# Fitting a helical minibinder to a PIN-family toxin

A surface that mixes hydrocarbon with charge poses two problems at once: a binder must cover the nonpolar side chains, yet leave the charged ones either a partner or access to water. The target here, a putative PIN-family toxin component of a toxin-antitoxin system from unclassified Candidatus Aminicenantes, presented such a site, with aromatic and aliphatic residues set among glutamates.

Target sequence: MRILLDTNVIFSAFAARGLAQAVFELCLENHTIVISEPILFELSTHLRKKLKMPDEKAGLIIDYLKESCFLGQEAPVKIGACRDKEDLHILGLAEKMQADFIVTGDRDLLVLKKYRQTSIVTPREFWEKEKKRRSRL

Starting minibinder, 94 residues: HKSDEELRKELYELAREMFFEEGRLFFKENGLYLENAEKKIEKLFEKFVRFHGERLLKVYKEAVKGGEGAVEKFKEMLKKLINAFLLMQHLASR

Predicted starting complex, target first:
Amino acid sequence: MRILLDTNVIFSAFAARGLAQAVFELCLENHTIVISEPILFELSTHLRKKLKMPDEKAGLIIDYLKESCFLGQEAPVKIGACRDKEDLHILGLAEKMQADFIVTGDRDLLVLKKYRQTSIVTPREFWEKEKKRRSRL
Amino acid sequence: HKSDEELRKELYELAREMFFEEGRLFFKENGLYLENAEKKIEKLFEKFVRFHGERLLKVYKEAVKGGEGAVEKFKEMLKKLINAFLLMQHLASR
């Protein structure tokens, strides 16, 4: 499957041990992670500002994601497709790359439940769906 | 005229050697001299293979077709990937 992890989910995966890290690693092993330059730029900013990460180490993380994920370019999305204009690029990327899921904690995205063919879920919801799916194999 | 099986074995041996070399340096540089360091590096290598092994094999097969210059570029990319993976695992373990 193609899984779009939003910037904050990826950031959480690197910031601490927990659910986001488990979801990120599950996706690395079993799925394709979809990313974009806007996501990488926001992530780089968060790593440097919130974690006080040196530029060289932040750069290693960004390069790792470019090598390990599927880098795409978002399609244009009409203004008003979601409440927060800053989230439009997430919807545009999901549409362009035919993502199966957007995994996010953002309430403005979650309220949509679905965008085109893409389901919008929390990290917990995604984890539980994958756990159930894998138990049937 | 190497088979997929031969190329997979070559890549595994190359990646293991590079991973342990970089892993020992990473542990030393981060003050992580533990008596079980080699066992930890081995478990990290097993995880690295699960995450990246099939993609690396595809890229390695193309690099071999491209000659020694392409293989050298592949090794440079592999070293960067290993170091980024080690950093990722270190951050996630905090």
């Amino acid at each position: 499957m193609r899984i779009l992890l939003d910037t904050n989910v990826i950031f959480s995966a690197f910031a601490a041990r927990g659910l986001a890290q488990a979801v990120f690693e599950l996706c690395l092993e079993n799925h394709t992670i979809v990313i974009s330059e806007p996501i990488l730029f926001e992530l780089s900013t968060h790593l440097r500002k919130k974690l006080k990460m040196p530029d060289e180490k932040a750069g290693l993380i960004i390069d790792y994601l470019k090598e390990s994920c599927f880098l795409g370019q978002e399609a244009p999305v009409k203004i008003g497709a979601c409440r927060d204009k800053e989230d439009l690029h997430i919807l545009g990327l999901a549409e362009k790359m035919q993502a199966d899921f957007i995994v996010t904690g953002d309430r403005d995205l979650l309220v949509l439940k679905k965008y085109r063919q893409t389901s919008i879920v929390t990290p917990r919801e995604f984890w539980e769906k994958e756990k159930k799916r894998r138990s049937r194999l | 005229h190497k088979s997929d099986e031969e190329l997979r074995k070559e890549l595994y041996e190359l990646a293991r050697e590079m991973f342990f070399e970089e892993g020992r340096l990473f542990f030393k540089e981060n003050g992580l001299y533990l008596e079980n360091a080699e066992k930890k590096i081995e478990k990290l290598f097993e995880k690295f293979v699960r995450f990246h092994g099939e993609r690396l094999l595809k890229v390695y097969k193309e690099a071999v077709k491209g000659g020694e210059g392409a293989v050298e570029k592949f090794k440079e990319m592999l070293k960067k990937l290993i170091n980024a993976f080690l950093l990722m695992q270190h951050l996630a373990s905090r």

Every structure was modelled, and every verdict on binding came from a computed assessment of the interface, not a measurement.

Initially, the binder's helix 3 lay against target F14, L60, I61 and Y64, while its helix 2 formed salt bridges to target E25 and E29. Each step altered the parent, meaning the best design so far. Substitutions always refer to the binder, and the residues they contact belong to the target.

## 1. F51N and M88W

Binder F51 rested on target E25, L28 and E29, and M88 on F14, F24 and Y64. With both replaced, the design scored level with the parent, which was retained. N51 touched only L28, whereas W88 spread further and hydrogen-bonded to the A13 backbone. Binder Q89 and A92 lost contacts, so gains and losses may have cancelled.

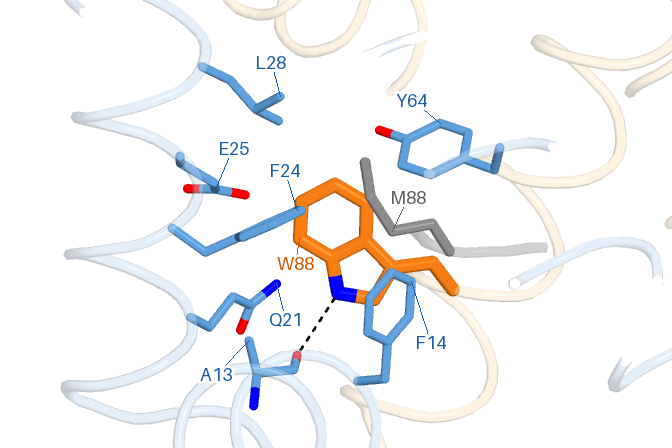
M88W among target A13, F14, F24 and Y64, with the old side chain gray, the new one orange and target residues blue. Dashes in these pictures mark polar contacts in a single prediction; the discussion ignores those that don't recur across predictions.

## 2. K47G and A84K

Binder K47 formed a salt bridge with target E25, and A84 sat against L60 and Y64. The substitutions were predicted to destabilize the complex severely. The variant could not be placed reliably, leaving its contacts unknown. Removing an ion pair, loosening a helix with glycine and crowding a lysine into alanine's space were all plausible costs.

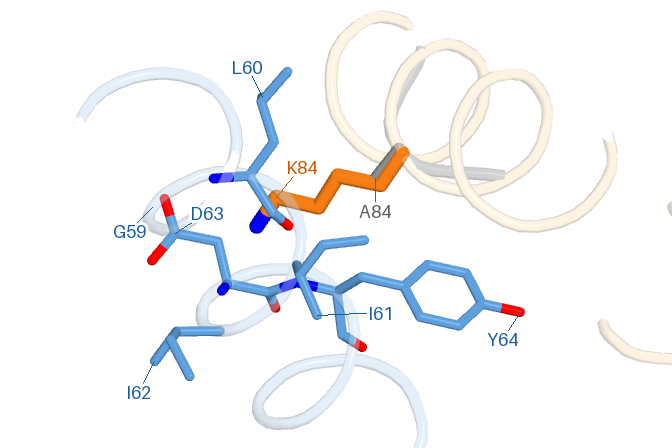
A84K laid onto the parent's pose, near target L60, I61, D63 and Y64.

## 3. K47M and F51Q

Both original helix 2 residues met target E25, and F51 also covered L28 and E29. The variant scored below the parent. M47 merely grazed E25, and Q51 kept only E29. The missing salt bridge and the reduced packing could each have contributed.

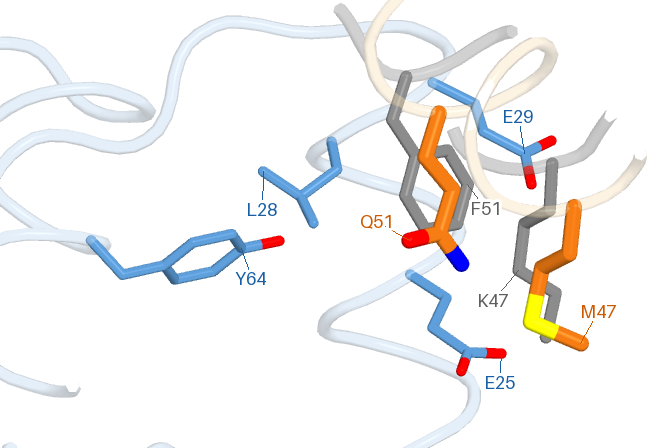
F51Q and K47M beside target E25, L28, E29 and Y64.

## 4. A84W and M88R

One turn apart on helix 3, A84 and M88 shared target Y64 and between them touched L60, F14 and F24. This pair scored far below the parent. No dependable binding geometry emerged, but a bulky indole and a charged guanidinium probably made a poor match for this close, nonpolar contact.

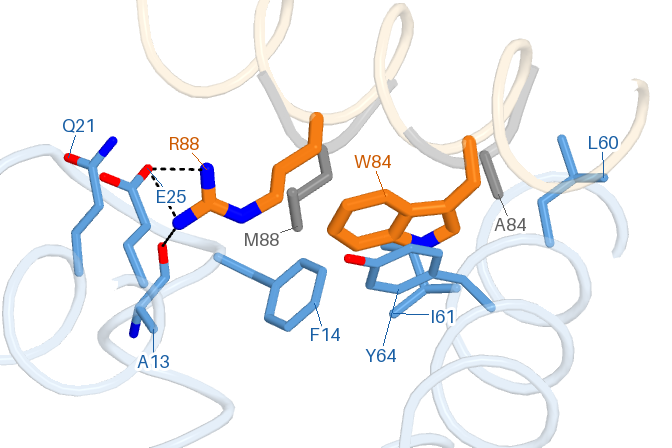
M88R and A84W with target F14, L60, I61 and Y64.

## 5. R55L and L87M

On helix 2, R55 hydrogen-bonded to the backbone of target E67; on helix 3, L87 leaned on K57 and I61. Replacing them was expected to hurt binding. L55 scarcely reached E67, and M87 added L60 while binder A84 lost it. Leucine's inability to replace arginine's hydrogen bond was one possible cause.

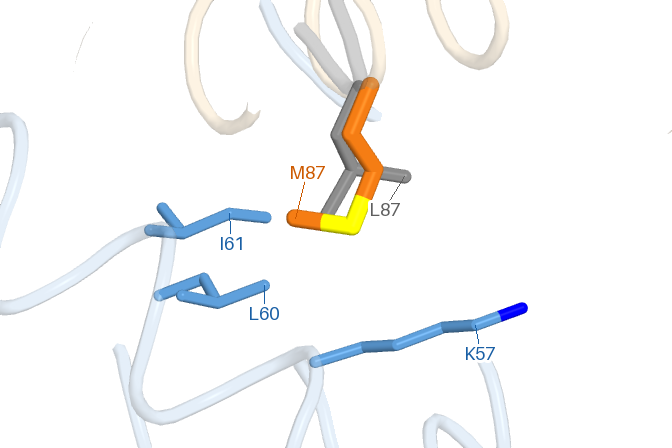
L87M next to target K57, L60 and I61.

## 6. F51L and K80R

Binder F51 spanned target E25, L28 and E29, whereas K80, on helix 3, had no lasting partner. The variant scored above the parent and took its place. L51 packed against E25 alone, and R80 now reached L60. Arginine may have extended the interface, or leucine may have fitted more easily among the glutamates; their effects were not separated.

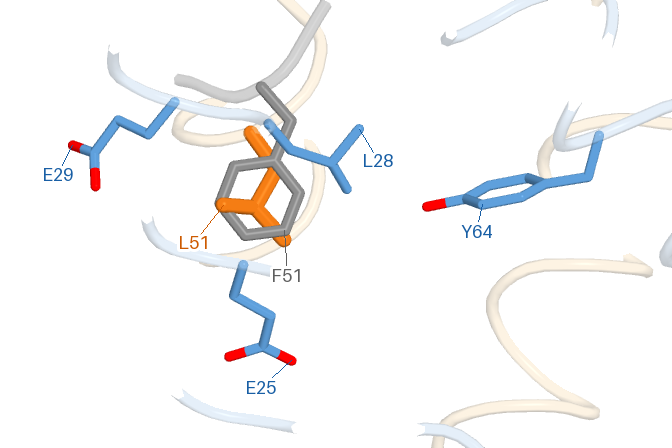
F51L facing target E25, L28, E29 and Y64.

## 7. L81F

L81, on helix 3, lay against target Y64. Phenylalanine there was predicted to stabilize the complex and was carried forward. F81 covered both Y64 and E67, while binder H52 gained L28 and binder R55 bonded to the S68 backbone. The broader ring probably filled the space beside the tyrosine better and helped helix 2 settle.

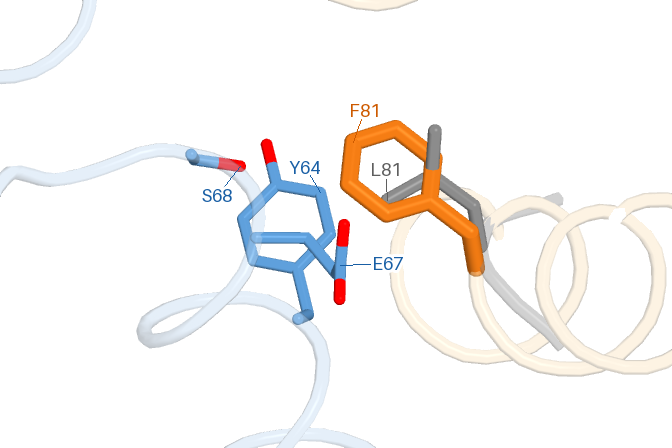
L81F alongside target Y64, E67 and S68.

## 8. Q89R and S93W

Near the binder's C terminus, Q89 hydrogen-bonded to target E25 and S93 brushed R17. The substituted design scored below its parent. R89 made a salt bridge with E25, and W93 still only skimmed R17. These contacts did not explain the decline, though they showed that an extra ion pair need not improve a prediction.

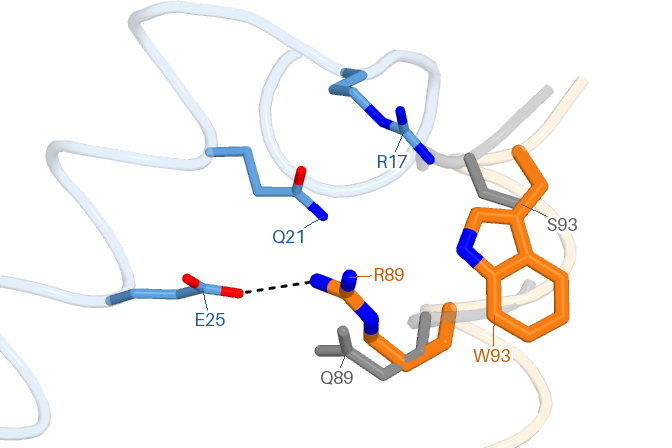
Q89R and S93W near target R17, Q21 and E25.

## 9. H52F and L87Y

H52, on helix 2, touched target L28 and Y64 and hydrogen-bonded to the latter; L87 met K57 and I61. Together the substitutions were expected to hurt greatly. F52 kept the packing without the hydrogen bond, Y87 added M53, and binder M77 and R80 lost their packing on E67 and L60. Either the lost bond or the tyrosine's bulk could have unsettled the fit.

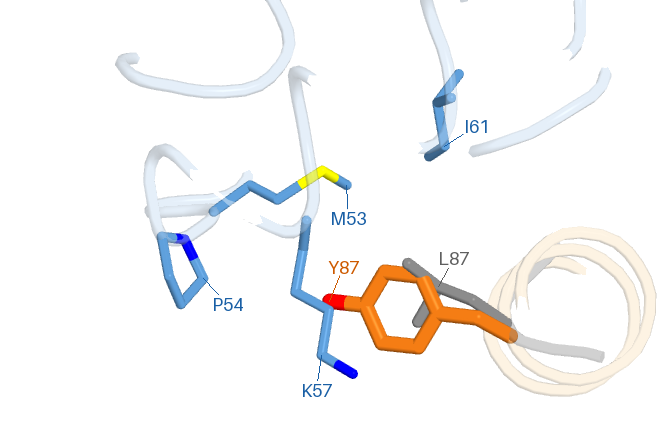
L87Y among target M53, P54, K57 and I61.

## 10. H52I and F81W

Binder H52 and F81 both engaged target Y64, with H52 also on L28 and F81 on E67. The model predicted that this exchange would destabilize the complex. I52 retained only packing on Y64. W81 gained a hydrogen bond to E67, but binder R80 lost the salt bridge to D63 that it made in the parent. The new bond apparently did not repay the losses.

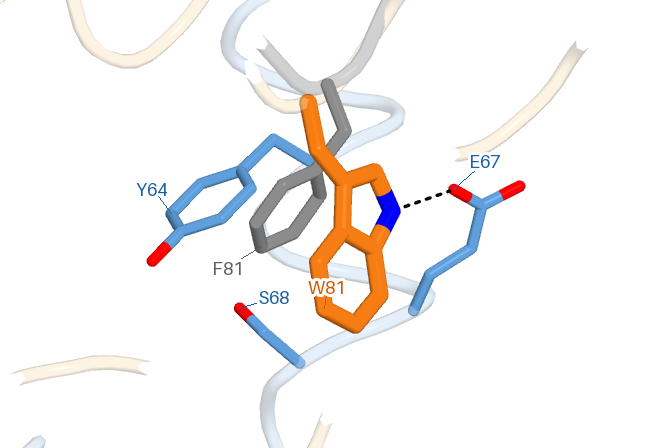
F81W against target Y64, E67 and S68.

## 11. L51F and L91T

In this parent, binder L51 contacted target E25, L28 and E29, while L91, late in helix 3, lightly touched F14, A15, M53 and I61. The variant scored far lower. The restored F51 met the same three residues, and T91 settled on F14. Binder R55 shifted from S68 to E67, which binder M77 no longer touched. A subtle repositioning was possible, but the contacts hardly accounted for so large a drop.

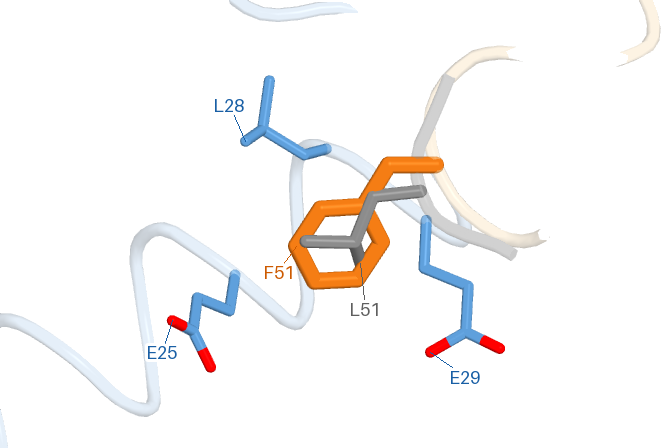
L51F beside target E25, L28 and E29.

## 12. A84N

The methyl group of binder A84 nestled against target L60 and Y64. This single substitution was predicted to destabilize the complex strongly. N84 kept both contacts and even hydrogen-bonded to the L60 backbone, yet binder R80 lost L60 and D63. A larger, polar side chain probably prevented the helices from approaching as closely.

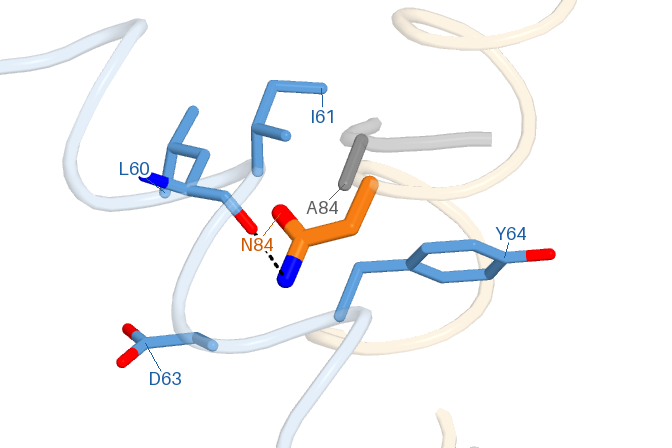
A84N with target L60, I61, D63 and Y64.

## 13. H52F

Binder H52, which packed against target L28 and Y64 and hydrogen-bonded to Y64, was now replaced alone. The result scored far below the parent. F52 touched both residues but could not form the bond, and binder R55 and M77 lost some packing. Histidine's polar ring nitrogen therefore seemed important, and H52F could have sufficed to explain step 9.

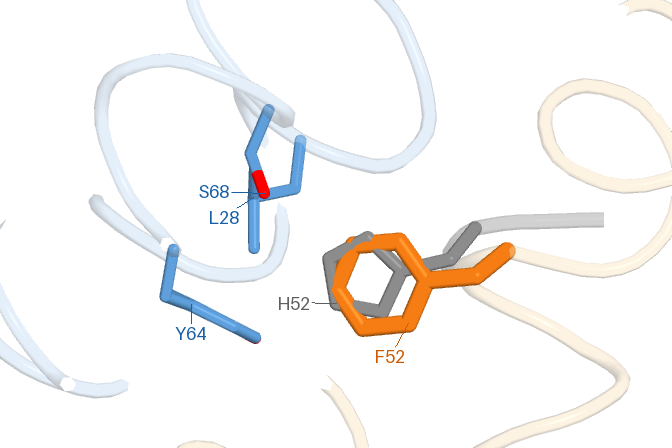
H52F near target L28, Y64 and S68.

## 14. F81Y and M88F

Binder F81 covered target Y64 and E67, and M88 lay on F14, I61 and Y64. The pair was expected to make little difference, and the parent stayed. Y81 added a hydrogen bond to S68; F88 gained Q21, F24 and E25 but left I61. As in step 1, position 88 seemed to accommodate a ring without evident benefit from the wider contact.

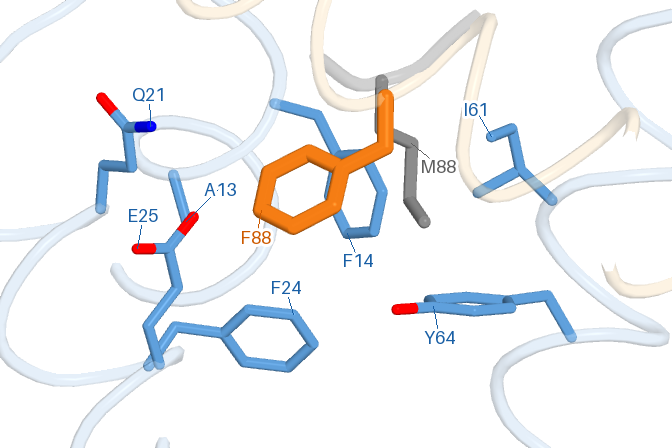
M88F amid target F14, Q21, F24, E25, I61 and Y64.

## 15. A84T and A92Q

Binder A84 touched target L60 and Y64, while A92, at the end of helix 3, touched Q21 and shared a backbone hydrogen bond with R17. Changing both alanines was expected to hurt badly. T84 added I61, and Q92 reached F14 and bonded to the A13 backbone. Binder R80 again lost L60 and D63, an echo of A84N that cast suspicion on the threonine.

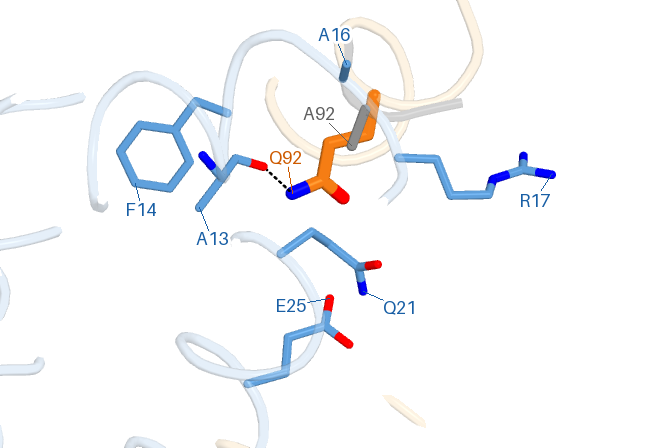
A92Q by target A13, F14, A16, R17 and Q21.

## 16. M88I and A92Q

Binder M88 rested on target F14, I61 and Y64, and A92 met Q21 and the R17 backbone. This combination scored above the parent, and both substitutions were kept. I88 preserved methionine's partners. Q92 bonded to the A13 backbone, packed against F14 and A16, and retained the R17 bond.

The less flexible isoleucine may have cost less to immobilize, while glutamine may have secured the helix end. Neither was tested alone, but the result further implicated A84T in the preceding step.

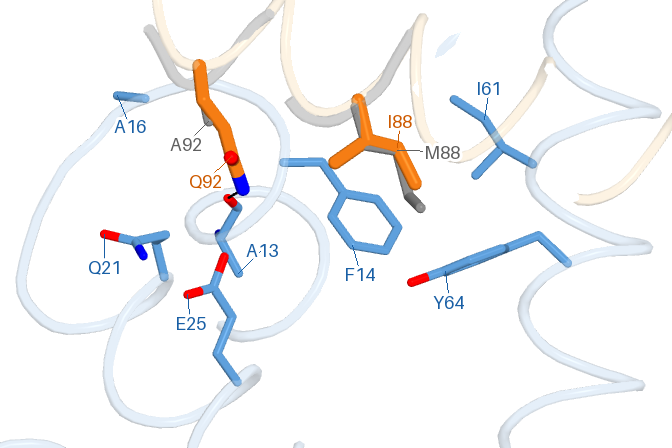
A92Q and M88I with target A13, F14, A16, I61 and Y64.

## 17. R80H and A84Y

Binder R80 lay along target L60 and paired with D63, a turn away from A84 on L60 and Y64. A large destabilization was predicted for these substitutions. H80 found no stable partner, Y84 extended to D63, and binder L87 and Q92 lost some of their packing. The tyrosine probably acted as a wedge, compounding the loss of the salt bridge.

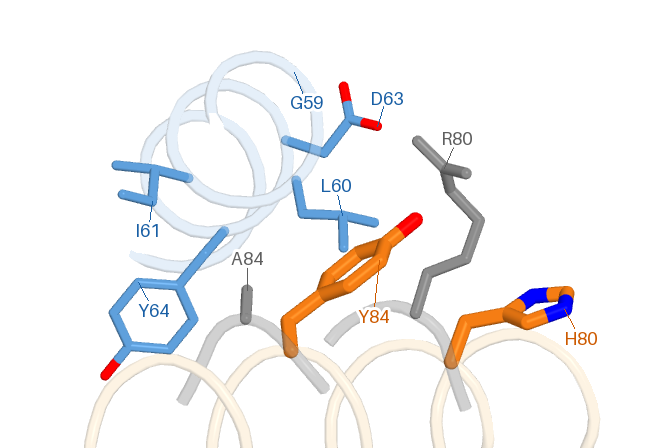
A84Y and R80H opposite target L60, D63 and Y64.

## 18. R80K and L91Q

Binder R80 held target L60 and D63, whereas L91 made only glancing contact with target F14, A15, L51, M53 and I61. The variant scored about the same as the parent and was not adopted. K80 kept L60 without the salt bridge, and Q91 packed against the target's L51. Either the bridge mattered little or the new contact offset its loss.

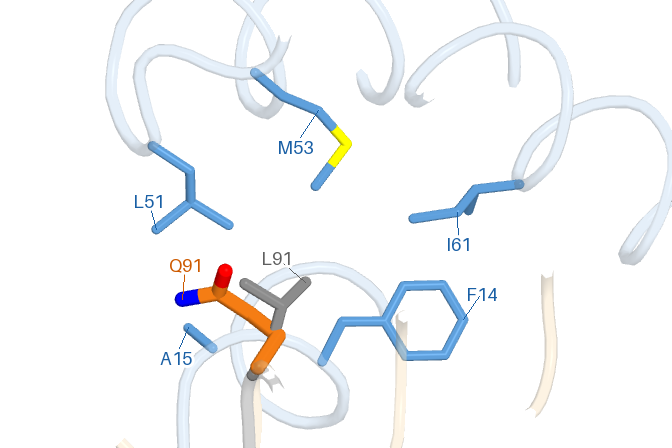
L91Q among target F14, A15, L51, M53 and I61.

## 19. L51D and F81L

The binder's L51 sat on target E25, and F81 on Y64 and E67. Their replacement left the design scoring far below the parent. D51 touched L28 but brought its negative charge close to E25, and binder R50 lost its salt bridge to E29. L81 kept both partners. Repulsion likely added to the cost of undoing step 7.

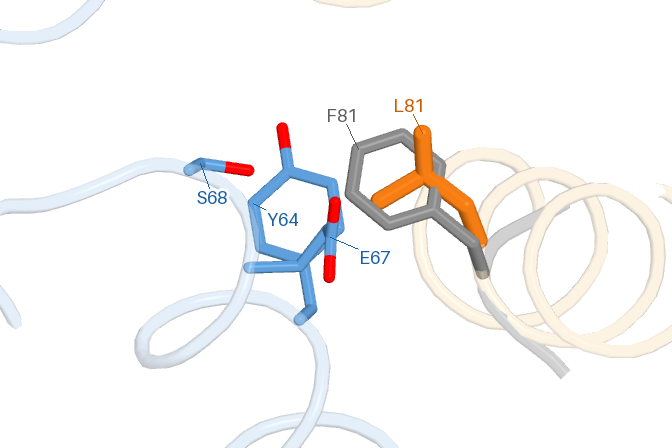
F81L beside target Y64, E67 and S68.

## The resulting design and the preferences of the site

The best design came from step 16. It carried F51L, K80R, L81F, M88I and A92Q, scored far above the starting design, and had a confidently predicted interface.

Final sequence: HKSDEELRKELYELAREMFFEEGRLFFKENGLYLENAEKKIEKLFEKFVRLHGERLLKVYKEAVKGGEGAVEKFKEMLKRFINAFLLIQHLQSR

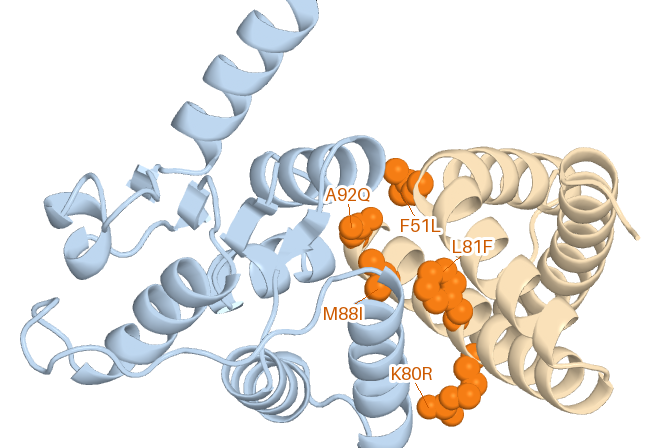
The whole final complex, with the target pale blue, the binder pale orange and side chains that differ from the start as orange spheres.

The predictions favored a binder organized around target Y64, and single substitutions gave the clearest evidence. Binder position 52 preferred histidine, able both to pack and to hydrogen-bond, and position 81 preferred phenylalanine to leucine. Position 84 was best left as alanine: every variant with something larger scored far lower, although only asparagine was tried alone.

Paired substitutions supported the rest less directly. On helix 3, the predictions favored a nonpolar residue at 88 against target F14 and I61, best seen as isoleucine combined with a glutamine at 92 that reached the target backbone. A long basic side chain at 80 suited target L60. On helix 2, the favored arrangement placed leucine at 51, kept K47 and R50 opposite target E25 and E29, and retained R55 near target S68.

The features to avoid were bulk at binder position 84, loss of the hydrogen bond at 52 and, more tentatively, an acid at 51 or a positive charge at 88. Added contacts often brought no predicted gain, particularly when they came at the expense of those already in place.